Q: Let's start in the middle of the site, with a methionine on one of the target's helices that has lysines for neighbours. The target is the DUF4363 domain-containing protein from a Pyrinomonadaceae bacterium, and the binder is a nanobody. Here are the two sequences, each numbered straight along its chain.
Target: MKKLLLPIALLSCLAFAGCSKDAEIESFITEFETVTQTMTSKIESGDAEGAKKVFDEKKESLKASWDGIKGARGFQVSEESKKKLMASVTKNVTALSGAVMKGAMKGGNANDMKSLLKEYQDIFKM
Starting nanobody: DVQLVESGGGLVQPGGSLRLSCAASESILGISNMAWYRQGPGEQRELVAVIFSDGSTGYADSVKGRFTISRDNAKNMVYLLMSNLRPEDTAVYYCNRGWEEPWGQGTQVTVSS

Predicted complex (target, then binder):
């Protein structure tokens, strides 16, 4: 056998009418969870500047990925993928918000963390 | 869209007690952090108490030992029991999930000698 078939590019379902958006949702979830968990860990360790740097580096990629999936019609998205997406967003927003609240109660530089949380939440308002 | 409505404020003497209520329009309390904030005259809104999604709680130093946050997930209610109130506790009190717009109208607590 002369060639291994590597995974075909992750994105080409759109070539067929009615192609599912499930793979794009999984890709968003993976990137979103990685970014959010890194930000949360940095805020918990007192590194708000590092958390902002992580978000700033990924914010445009996350926005683009979200824009690609937010307009999906019901038949383009399985119920399982929709549930998984909603559960992932809820869990990760809650975790990051909790880390920010804990920091704010300690009396640190809460304004920077609050501003970062607002920018983070704004991804979903477009 | 989740709506949060505060109630239970009023006029009370120093040393008195009040219980504030926050009604949520949807069943979100078991999966969200919920918090009470207050804004005194000419002051910025400050975080007072939080109940996290896992049920653990946190308090600002200024209210530790005097205020207790709790929730009733079945009724979609969050409470703030305020004891041994002081004039400096005078403020409009708000509930929120984490600085999310829009804020409710709040409930006024006035502690006056």
């Amino acid at each position: 056998m002369k060639k291994l078939l590597l995974p075909i590019a992750l994105l080409s379902c759109l070539a067929f009418a009615g192609c599912s958006k499930d793979a794009e949702i999984e890709s968003f979830i993976t990137e979103f969870e990685t970014v959010t968990q890194t930000m949360t860990s940095k805020i918990e360790s007192g590194d708000a500047e590092g958390a902002k740097k992580v978000f700033d580096e990924k914010k445009e990629s996350l926005k683009a990925s979200w824009d690609g999936i937010k307009g999906a019609r019901g038949f383009q998205v399985s119920e399982e993928s929709k549930k998984k997406l909603m559960a992932s967003v809820t869990k990760n927003v809650t975790a990051l918000s909790g880390a920010v609240m804990k920091g704010a109660m300690k009396g640190g530089n809460a304004n920077d963390m609050k501003s970062l949380l607002k920018e983070y939440q704004d991804i979903f308002k477009m | 869209d989740v709506q949060l409505v505060e109630s239970g404020g009023g006029l009370v003497q120093p040393g008195g007690s009040l219980r504030l209520s926050c009604a949520a329009s949807e069943s979100i309390l078991g999966i969200s952090n919920m918090a009470w904030y207050r804004q005194g005259p000419g002051e910025q809104r400050e975080l007072v108490a939080v109940i996290f999604s896992d049920g653990s709680t946190g308090y600002a130093d200024s209210v530790k030992g005097r205020f207790t946050i709790s929730r009733d997930n079945a009724k979609n209610m969050v409470y703030l029991l305020m004891s041994n109130l002081r004039p400096e506790d005078t403020a409009v009190y708000y509930c929120n999930r984490g600085w999310e717009e829009p804020w409710g109208q709040g409930t006024q607590v006035t502690v006056s000698s």
What meets that methionine, and what surrounds it?

A: It is the target's Met101, and three binder residues pack against it: Asn33 in CDR1, Leu47 in the framework and Trp99 in CDR3. Trp99 also covers the target's Val100, Ala104 and Lys114. Asn33's side chain hydrogen-bonds to the backbone of Thr94, while Ile31 packs on Thr90 and its backbone hydrogen-bonds to Thr94. In CDR2, Phe52 lies on the target's Gly98 and Lys102, and Val50 on Met105. These structures are models, and the direction in which each change moves binding is likewise computed, with no measurement to confirm it.

Q: The first step pairs Phe52 to Tyr, in CDR2, with Arg97 to Ile, in CDR3. How does it compare with the parent sequence?

A: Predicted affinity is about the same, so the parent sequence stays as it is. Tyr52 keeps Phe52's contacts with the target's Gly98 and Lys102, plausibly because it is still a large aromatic. Arg97 only grazes Ser97 and Met101, and Ile97 has no steady contact at all. Elsewhere, Glu100 gains a hydrogen bond to Gln121 and Val50 loses its packing on Met105.

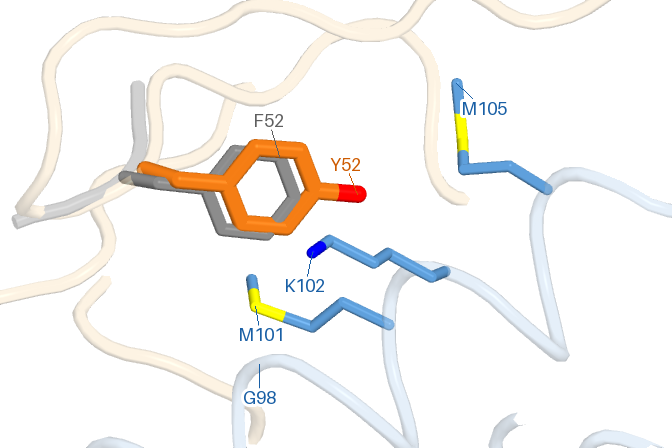
Phe52 to Tyr beside the target's Gly98, Met101, Lys102 and Met105, with the old side chain gray, the new one orange and the target's residues blue. The close-ups each come from a single predicted structure, whose polar contacts are dashed; some don't hold up in repeat predictions, and the text doesn't count them.

Q: The next step turns to the tryptophan, with Trp99 to Phe in CDR3 and Ser32 to Ala in CDR1. What happens?

A: Predicted affinity is lower, and the parent sequence is kept. Phe99 still packs on Lys114 and picks up Leu117, but it gives up Val100, Met101 and Ala104. Phenylalanine is aromatic yet wholly nonpolar, which may suit this mixed surface less well than tryptophan. Ser32 makes only a glancing contact with Thr94, and Ala32 loses even that. The two substitutions come together, so their effects can't be separated.

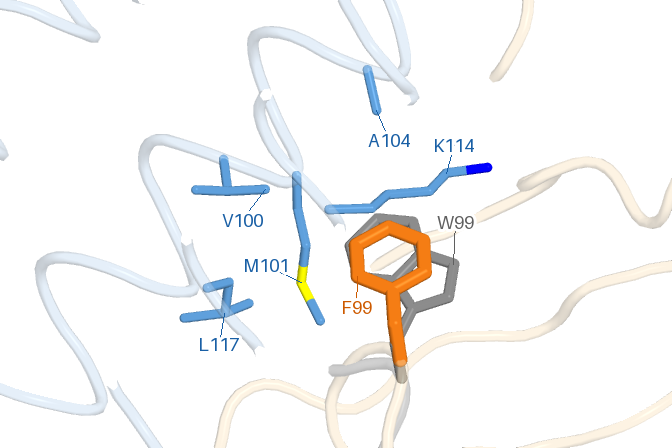
Trp99 to Phe beside the target's Val100, Met101, Ala104, Lys114 and Leu117.

Q: Now three at once: Asn33 to Leu in CDR1, Phe52 to Leu in CDR2 and Trp99 to Asp in CDR3. Does the interface take it?

A: Predicted affinity is far lower, and the model finds no arrangement it can trust. The parent sequence stands. The step touches Asn33's hydrogen bond to the Thr94 backbone, Phe52's packing on Gly98 and Lys102, and Trp99's broad contact around Met101. One likely factor is that leucine has no polar group to replace Asn33's hydrogen bond, but the step can't apportion the loss.

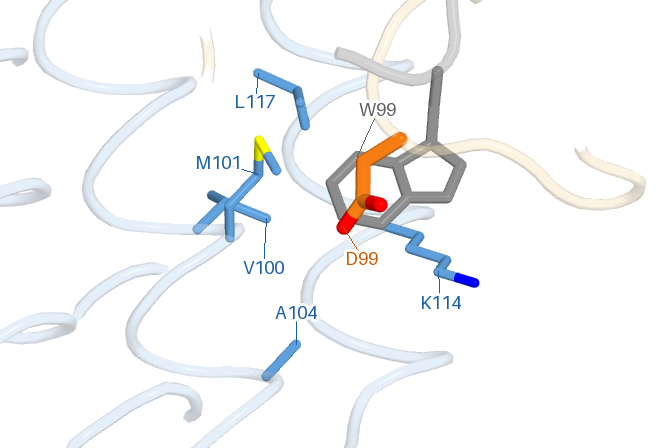
Trp99 to Asp beside the target's Val100, Met101, Ala104, Lys114 and Leu117.

Q: What about the start of CDR3, with Arg97 to Met and Gly98 to Pro?

A: Predicted affinity is far lower, again without a dependable pose, so nothing is carried forward. In the parent sequence both residues merely brush the target's Ser97 and Met101, so lost contacts explain little. Proline is much more rigid than glycine, and that may disturb the loop carrying Trp99.

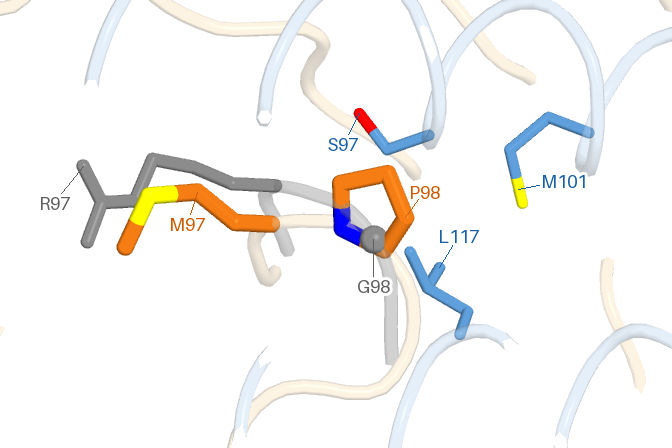
Gly98 to Pro and Arg97 to Met beside the target's Ser97, Met101 and Leu117.

Q: The next step is Ser32 to Ile in CDR1 with Glu100 to Ile in CDR3. What does that do?

A: Predicted affinity is higher, and this pair becomes the new parent sequence. Glu100 only skims Gln121, whereas Ile100 packs on Val93, Ser97, Leu117 and Gln121. A nonpolar side chain probably suits Val93 and Leu117 better than a charged one. Ile32 lightly touches Thr90 and Thr94. There are costs: Ile31 loses its packing on Thr90 and its backbone bond to Thr94, and Trp99 leaves Val100, though its backbone now bonds to Gln121. Credit belongs to the pair.

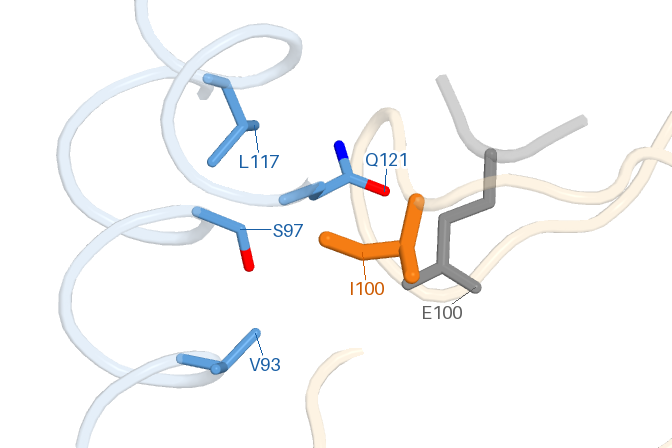
Glu100 to Ile beside the target's Val93, Ser97, Leu117 and Gln121.

Q: On that new background, take Asn33 to Gly, Trp99 to His and Glu101 to Asp. How does the trio fare?

A: Predicted affinity is far lower, with no reliable pose, and the parent sequence holds. Before the step, Asn33 bonds to the Thr94 backbone, Trp99 packs on Lys114, and Glu101 forms salt bridges with Lys118 and Lys125. Glycine has no side chain with which to make Asn33's bond, a plausible part of the loss. How much His99 or Asp101 adds is unknown.

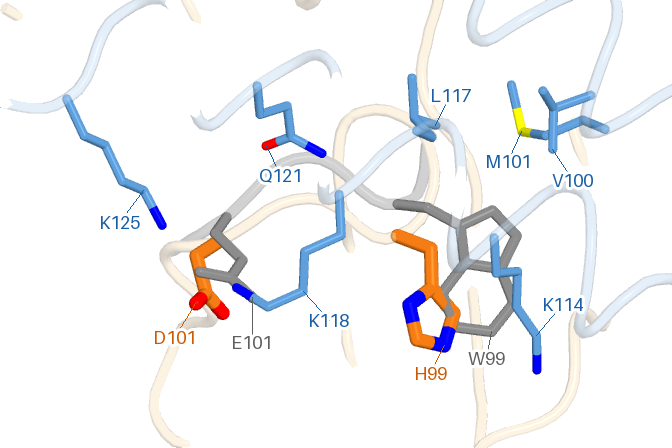
Trp99 to His and Glu101 to Asp, laid onto the earlier design's pose beside the target's Val100, Met101, Lys114, Leu117, Lys118, Gln121 and Lys125.

Q: Threonine at least keeps a polar group. What of Asn33 to Thr, alongside Tyr59 to Phe at the end of CDR2?

A: Predicted affinity is far lower here too, and the parent sequence is unchanged. The modelled pose can't be relied on, so no replacement contacts can be read. Threonine is shorter than asparagine and may not reach the Thr94 backbone in the same way. Tyr59 has only a light contact with Met105, but its part in the result remains open.

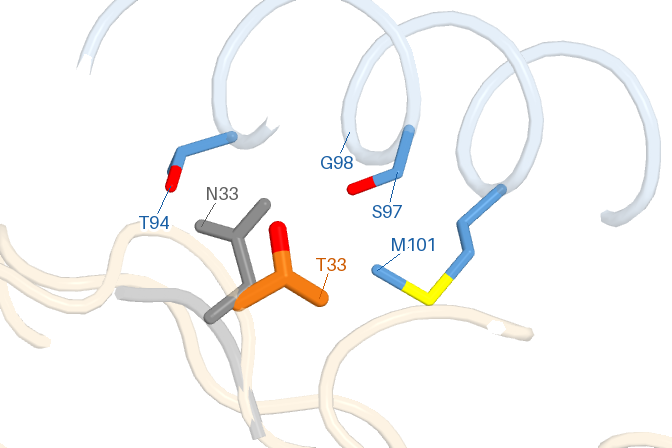
Asn33 to Thr, laid onto the earlier design's pose beside the target's Thr94, Ser97, Gly98 and Met101.

Q: Two binder glycines come next: Gly58 to Tyr in CDR2 and Gly98 to Gln in CDR3. Is there room for side chains?

A: Predicted affinity is far lower, and the parent sequence remains. Gly58 sits lightly against Met105, and the binder's Gly98 lightly against Ser97, Met101 and Leu117. Both replacements are much bulkier, so crowding is a reasonable guess, but without a credible pose it can't be assigned to either position.

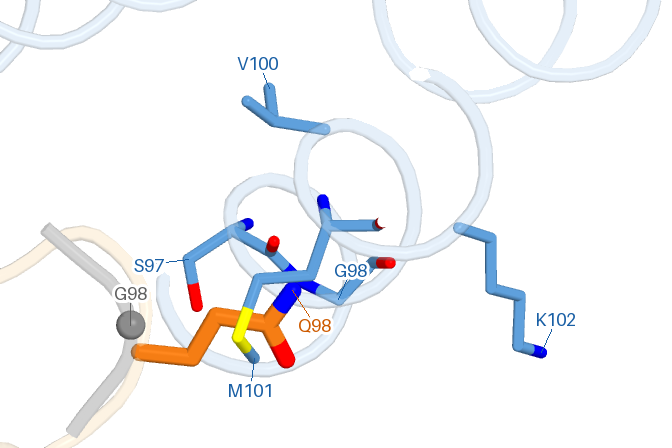
Gly98 to Gln, laid onto the earlier design's pose beside the target's Ser97, Gly98, Val100, Met101 and Lys102.

Q: Then Ile32 to Thr in CDR1, with Val50 to Pro and Phe52 to Gly in CDR2?

A: Predicted affinity is far lower, and the parent sequence goes on unaltered. Val50 packs on Met101 and Met105, and Phe52 on the target's Gly98, Met101 and Lys102. Glycine offers no side chain to cover that surface, which probably contributes. The model settles on no firm pose, so the shares of Thr32 and Pro50 stay unknown.

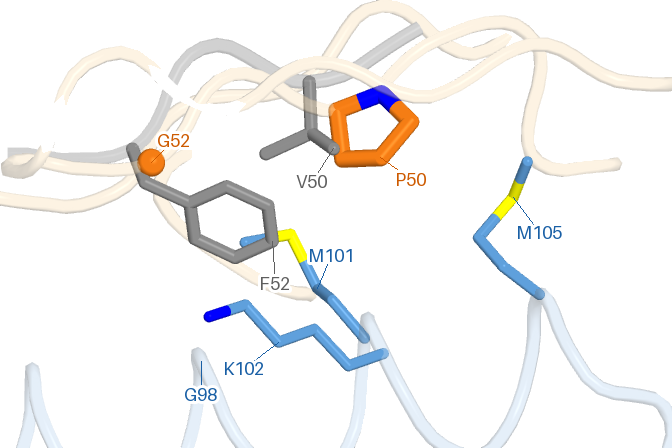
Val50 to Pro and Phe52 to Gly beside the target's Gly98, Met101, Lys102 and Met105.

Q: Consider the far end of CDR3, with Ile100 to Ala and Glu101 to Asp. What changes?

A: Predicted affinity is lower, and the parent sequence stays. Ala100 is left with a faint contact to Gln121, having lost Val93, Ser97 and Leu117, as expected of so small a side chain. Asp101 keeps the salt bridges with Lys118 and Lys125 but not the backbone bond to Gln121. Trp99's backbone bond to Gln121 goes as well, while one from the binder's Gly98 appears. The loss belongs to the pair.

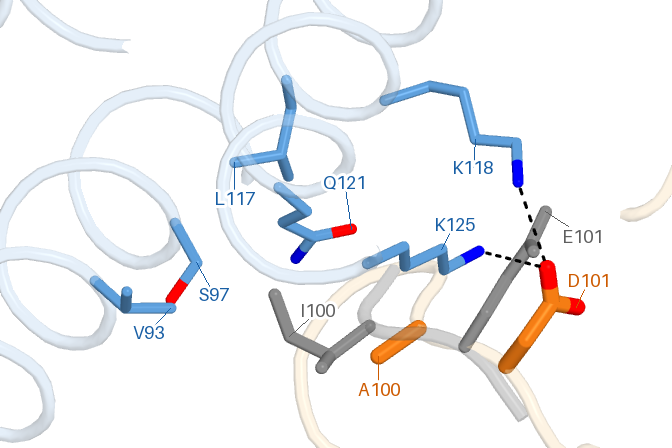
Glu101 to Asp and Ile100 to Ala beside the target's Val93, Ser97, Leu117, Lys118, Gln121 and Lys125.

Q: Tyrosine returns at 52, this time with a small change in CDR3: Phe52 to Tyr and Gly98 to Ser. Where does that leave the design?

A: Predicted affinity is lower, so neither substitution is kept. Tyr52 holds the target's Gly98 and Lys102 but lets go of Met101. Ser98 gains a hydrogen bond to Gln121, Asn33 gains one to Ser97, and Trp99 packs on Val100 and Met101 while losing its backbone bond to Gln121. With so many gains, the contacts don't account for the drop.

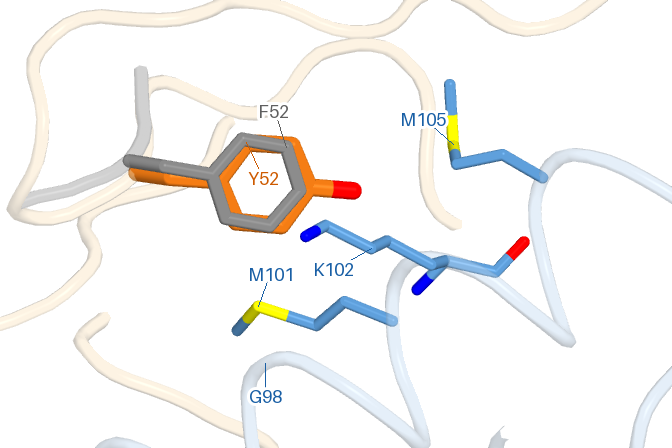
Phe52 to Tyr beside the target's Gly98, Met101, Lys102 and Met105.

Q: What if Ile32 to Pro in CDR1 is joined by Trp99 to Phe in CDR3?

A: Predicted affinity is far lower, no pose earns confidence, and the parent sequence is retained. Ile32 only skims Thr90 and Thr94, while Trp99 packs on Lys114 and bonds through its backbone to Gln121. Proline's rigidity may upset CDR1, next to Asn33. The step can't say whether position 32 or 99 matters more.

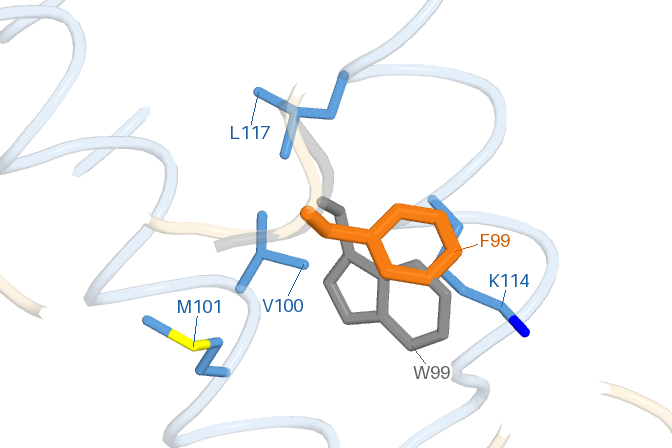
Trp99 to Phe, laid onto the earlier design's pose beside the target's Val100, Met101, Lys114 and Leu117.

Q: Next, Ile32 to Ser, Trp99 to Phe and Ile100 to Glu together. What do the contacts show?

A: Predicted affinity is far lower, and the parent sequence is kept. Glu100 falls back to a slight touch on Gln121, losing Val93, Ser97 and Leu117, probably because a charged group is a poor partner for nonpolar residues. Phe99 packs on Val100, Lys114 and Leu117, but Trp99's backbone bond to Gln121 is gone. Ser32 reaches only Thr94. The three effects remain entangled.

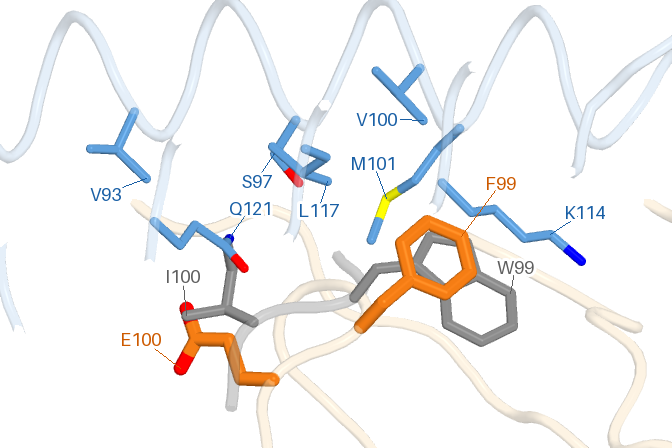
Trp99 to Phe and Ile100 to Glu beside the target's Val93, Ser97, Val100, Met101, Lys114, Leu117 and Gln121.

Q: And in CDR2, Phe52 to Leu with Tyr59 to Pro?

A: Predicted affinity is far lower, and the parent sequence doesn't change. Phe52's packing on the target's Gly98, Met101 and Lys102 can't be traced into the variant, whose pose is too uncertain. Leucine is nonpolar but lacks an aromatic ring, which may matter on this surface. Proline at 59 could be just as much to blame.

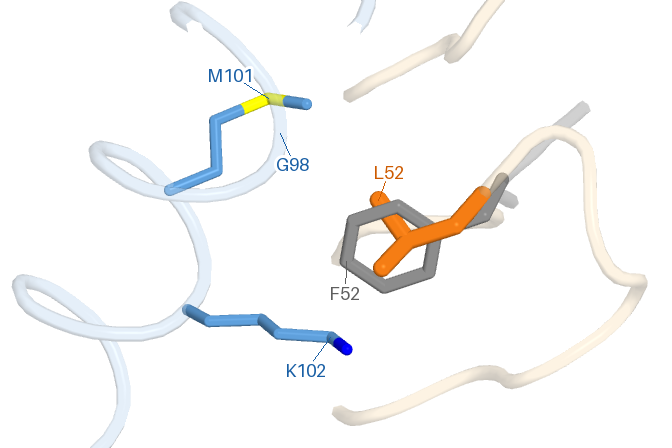
Phe52 to Leu beside the target's Gly98, Met101 and Lys102.

Q: Larger rings now: Ile32 to Phe and Asn33 to Tyr in CDR1, plus Val50 to Tyr in CDR2. Where do they land?

A: Predicted affinity is far lower, and the parent sequence stays in place. The binder adopts a different pose: Phe32 packs on Lys70, Val77 and Leu85, while Tyr33 and Tyr50 pack on Met86. Asn33's bond to the Thr94 backbone and Val50's packing on Met101 and Met105 are lost. Three bulky rings probably don't fit the original arrangement, though which one displaces it is unclear.

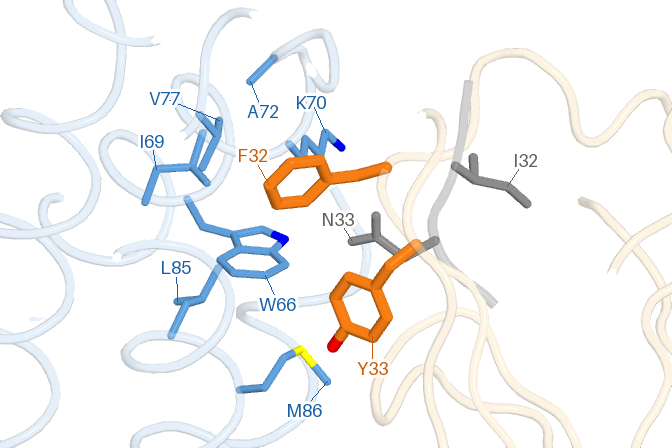
Ile32 to Phe and Asn33 to Tyr, with the old binder laid onto the new pose, beside the target's Trp66, Ile69, Lys70, Ala72, Val77, Leu85 and Met86.

Q: The next step has Gly30 to Ser and Met34 to Leu in CDR1, and Ile100 to Phe in CDR3. Does a bigger nonpolar group serve at 100?

A: Predicted affinity is far lower, and the parent sequence carries on. The pose shifts, and Phe100 packs on Ile25, Val77, Lys82 and Leu85 instead of Ile100's Val93, Ser97, Leu117 and Gln121. Its extra bulk may not fit the original spot. Positions 30 and 34 have no steady target contact before or after, though indirect effects can't be excluded.

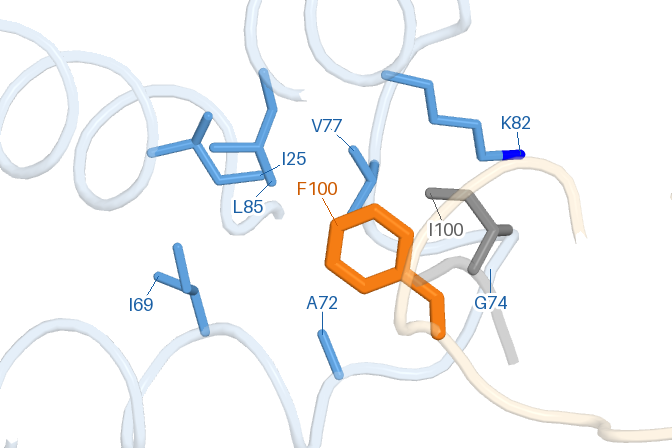
Ile100 to Phe, with the old binder laid onto the new pose, beside the target's Ile25, Ile69, Ala72, Gly74, Val77, Lys82 and Leu85.

Q: Then Ile31 to Phe, Gly58 to Val and Trp99 to Phe. What becomes of the interface?

A: Predicted affinity is far lower, and none of the three is carried forward. Yet the contacts look respectable. Phe99 packs on Val100, Met101, Ala104 and Lys114 and keeps the backbone bond to Gln121, Val58 packs on Met105, and Phe31 touches Thr90 and Thr94 as lightly as Ile31 does. The contact picture doesn't explain the fall.

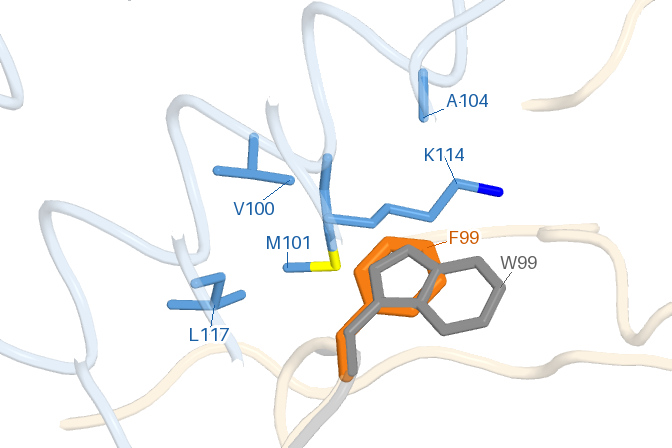
Trp99 to Phe beside the target's Val100, Met101, Ala104, Lys114 and Leu117.

Q: CDR2 again, with Phe52 to Tyr and Gly58 to Asp. What does this pair do?

A: Predicted affinity is higher, and the pair enters the parent sequence. Asp58 packs on Met105, where Gly58 barely reaches. Its negative charge may also suit a lysine-rich surface, though no salt bridge appears. Tyr52 keeps the target's Gly98 and Lys102 but not Met101, and Trp99 adds Leu117. The gain isn't assigned to either substitution alone.

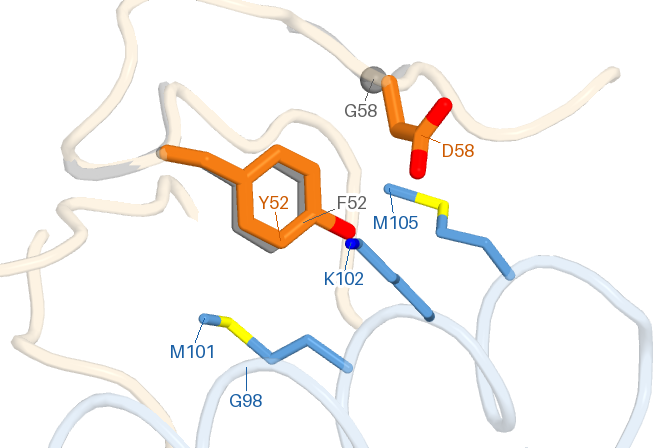
Phe52 to Tyr and Gly58 to Asp beside the target's Gly98, Met101, Lys102 and Met105.

Q: With those in place, take Ile31 to Ala and Met34 to Ile in CDR1, and Trp99 to Tyr in CDR3. What is the result?

A: Predicted affinity is higher, and all three are adopted. Tyr99 packs on Val100, Met101 and Lys114, giving up Leu117 but keeping the backbone bond to Gln121. It is aromatic with a polar hydroxyl, which may suit this mixed patch. Ala31's backbone bonds to Thr94, where Ile31 makes only light contact. Residue 34 has no steady target contact either way. The three share the credit.

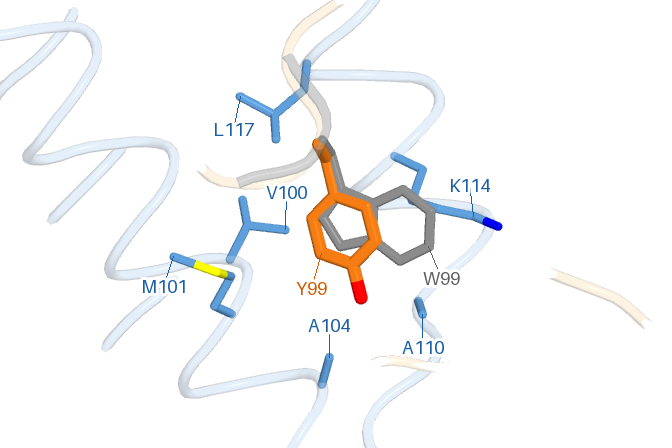
Trp99 to Tyr beside the target's Val100, Met101, Ala104, Ala110, Lys114 and Leu117.

Q: Which design stands as the overall best?

A: The one just reached, whose predicted affinity is far higher than the starting nanobody's.
Best design: DVQLVESGGGLVQPGGSLRLSCAASESILGAINIAWYRQGPGEQRELVAVIYSDGSTDYADSVKGRFTISRDNAKNMVYLLMSNLRPEDTAVYYCNRGYIEPWGQGTQVTVSS

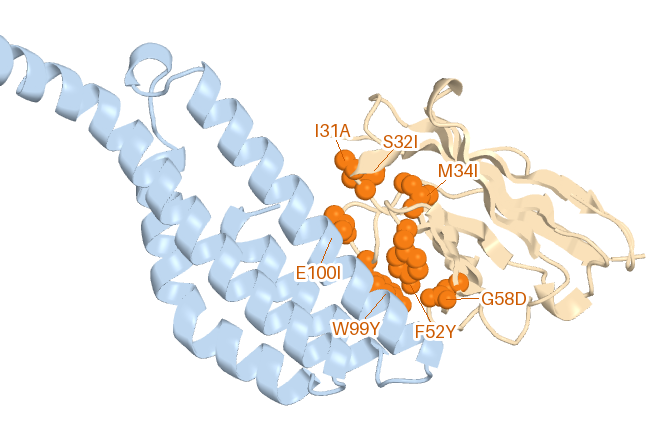
The whole final complex, with the target pale blue, the binder pale orange and the side chains that differ from the start shown as orange spheres.

Q: What, then, does this target want from a binder?

A: The predictions favor asparagine at 33, bonding to the Thr94 backbone and packing on Met101; Leu, Gly, Thr and Tyr all appear in steps that fall far. At 52 they favor an aromatic ring over the target's Gly98 and Lys102. Tyrosine's record there varies with its partners, while Leu and Gly appear only in losing steps. At 99 they favor a large aromatic with some polarity, Trp or Tyr, near Met101 and Lys114; every step with Phe, His or Asp falls.

At 100, a mid-sized nonpolar side chain suits Val93, and isoleucine does better than Ala, Glu or Phe in the steps tried. Glu101 is worth keeping for its salt bridge with Lys118, since both steps that shorten it to Asp lose, though never alone. At 58, Asp is favored in its pair, whereas Tyr and Val sit in losing steps. Val50 belongs against Met101, and Pro and Tyr there come only with losses. The binder's Gly98 is best left alone: Pro, Gln and Ser all accompany lower predicted affinity. Because most substitutions travel in company, these are leanings, firmest where several different partners give the same answer.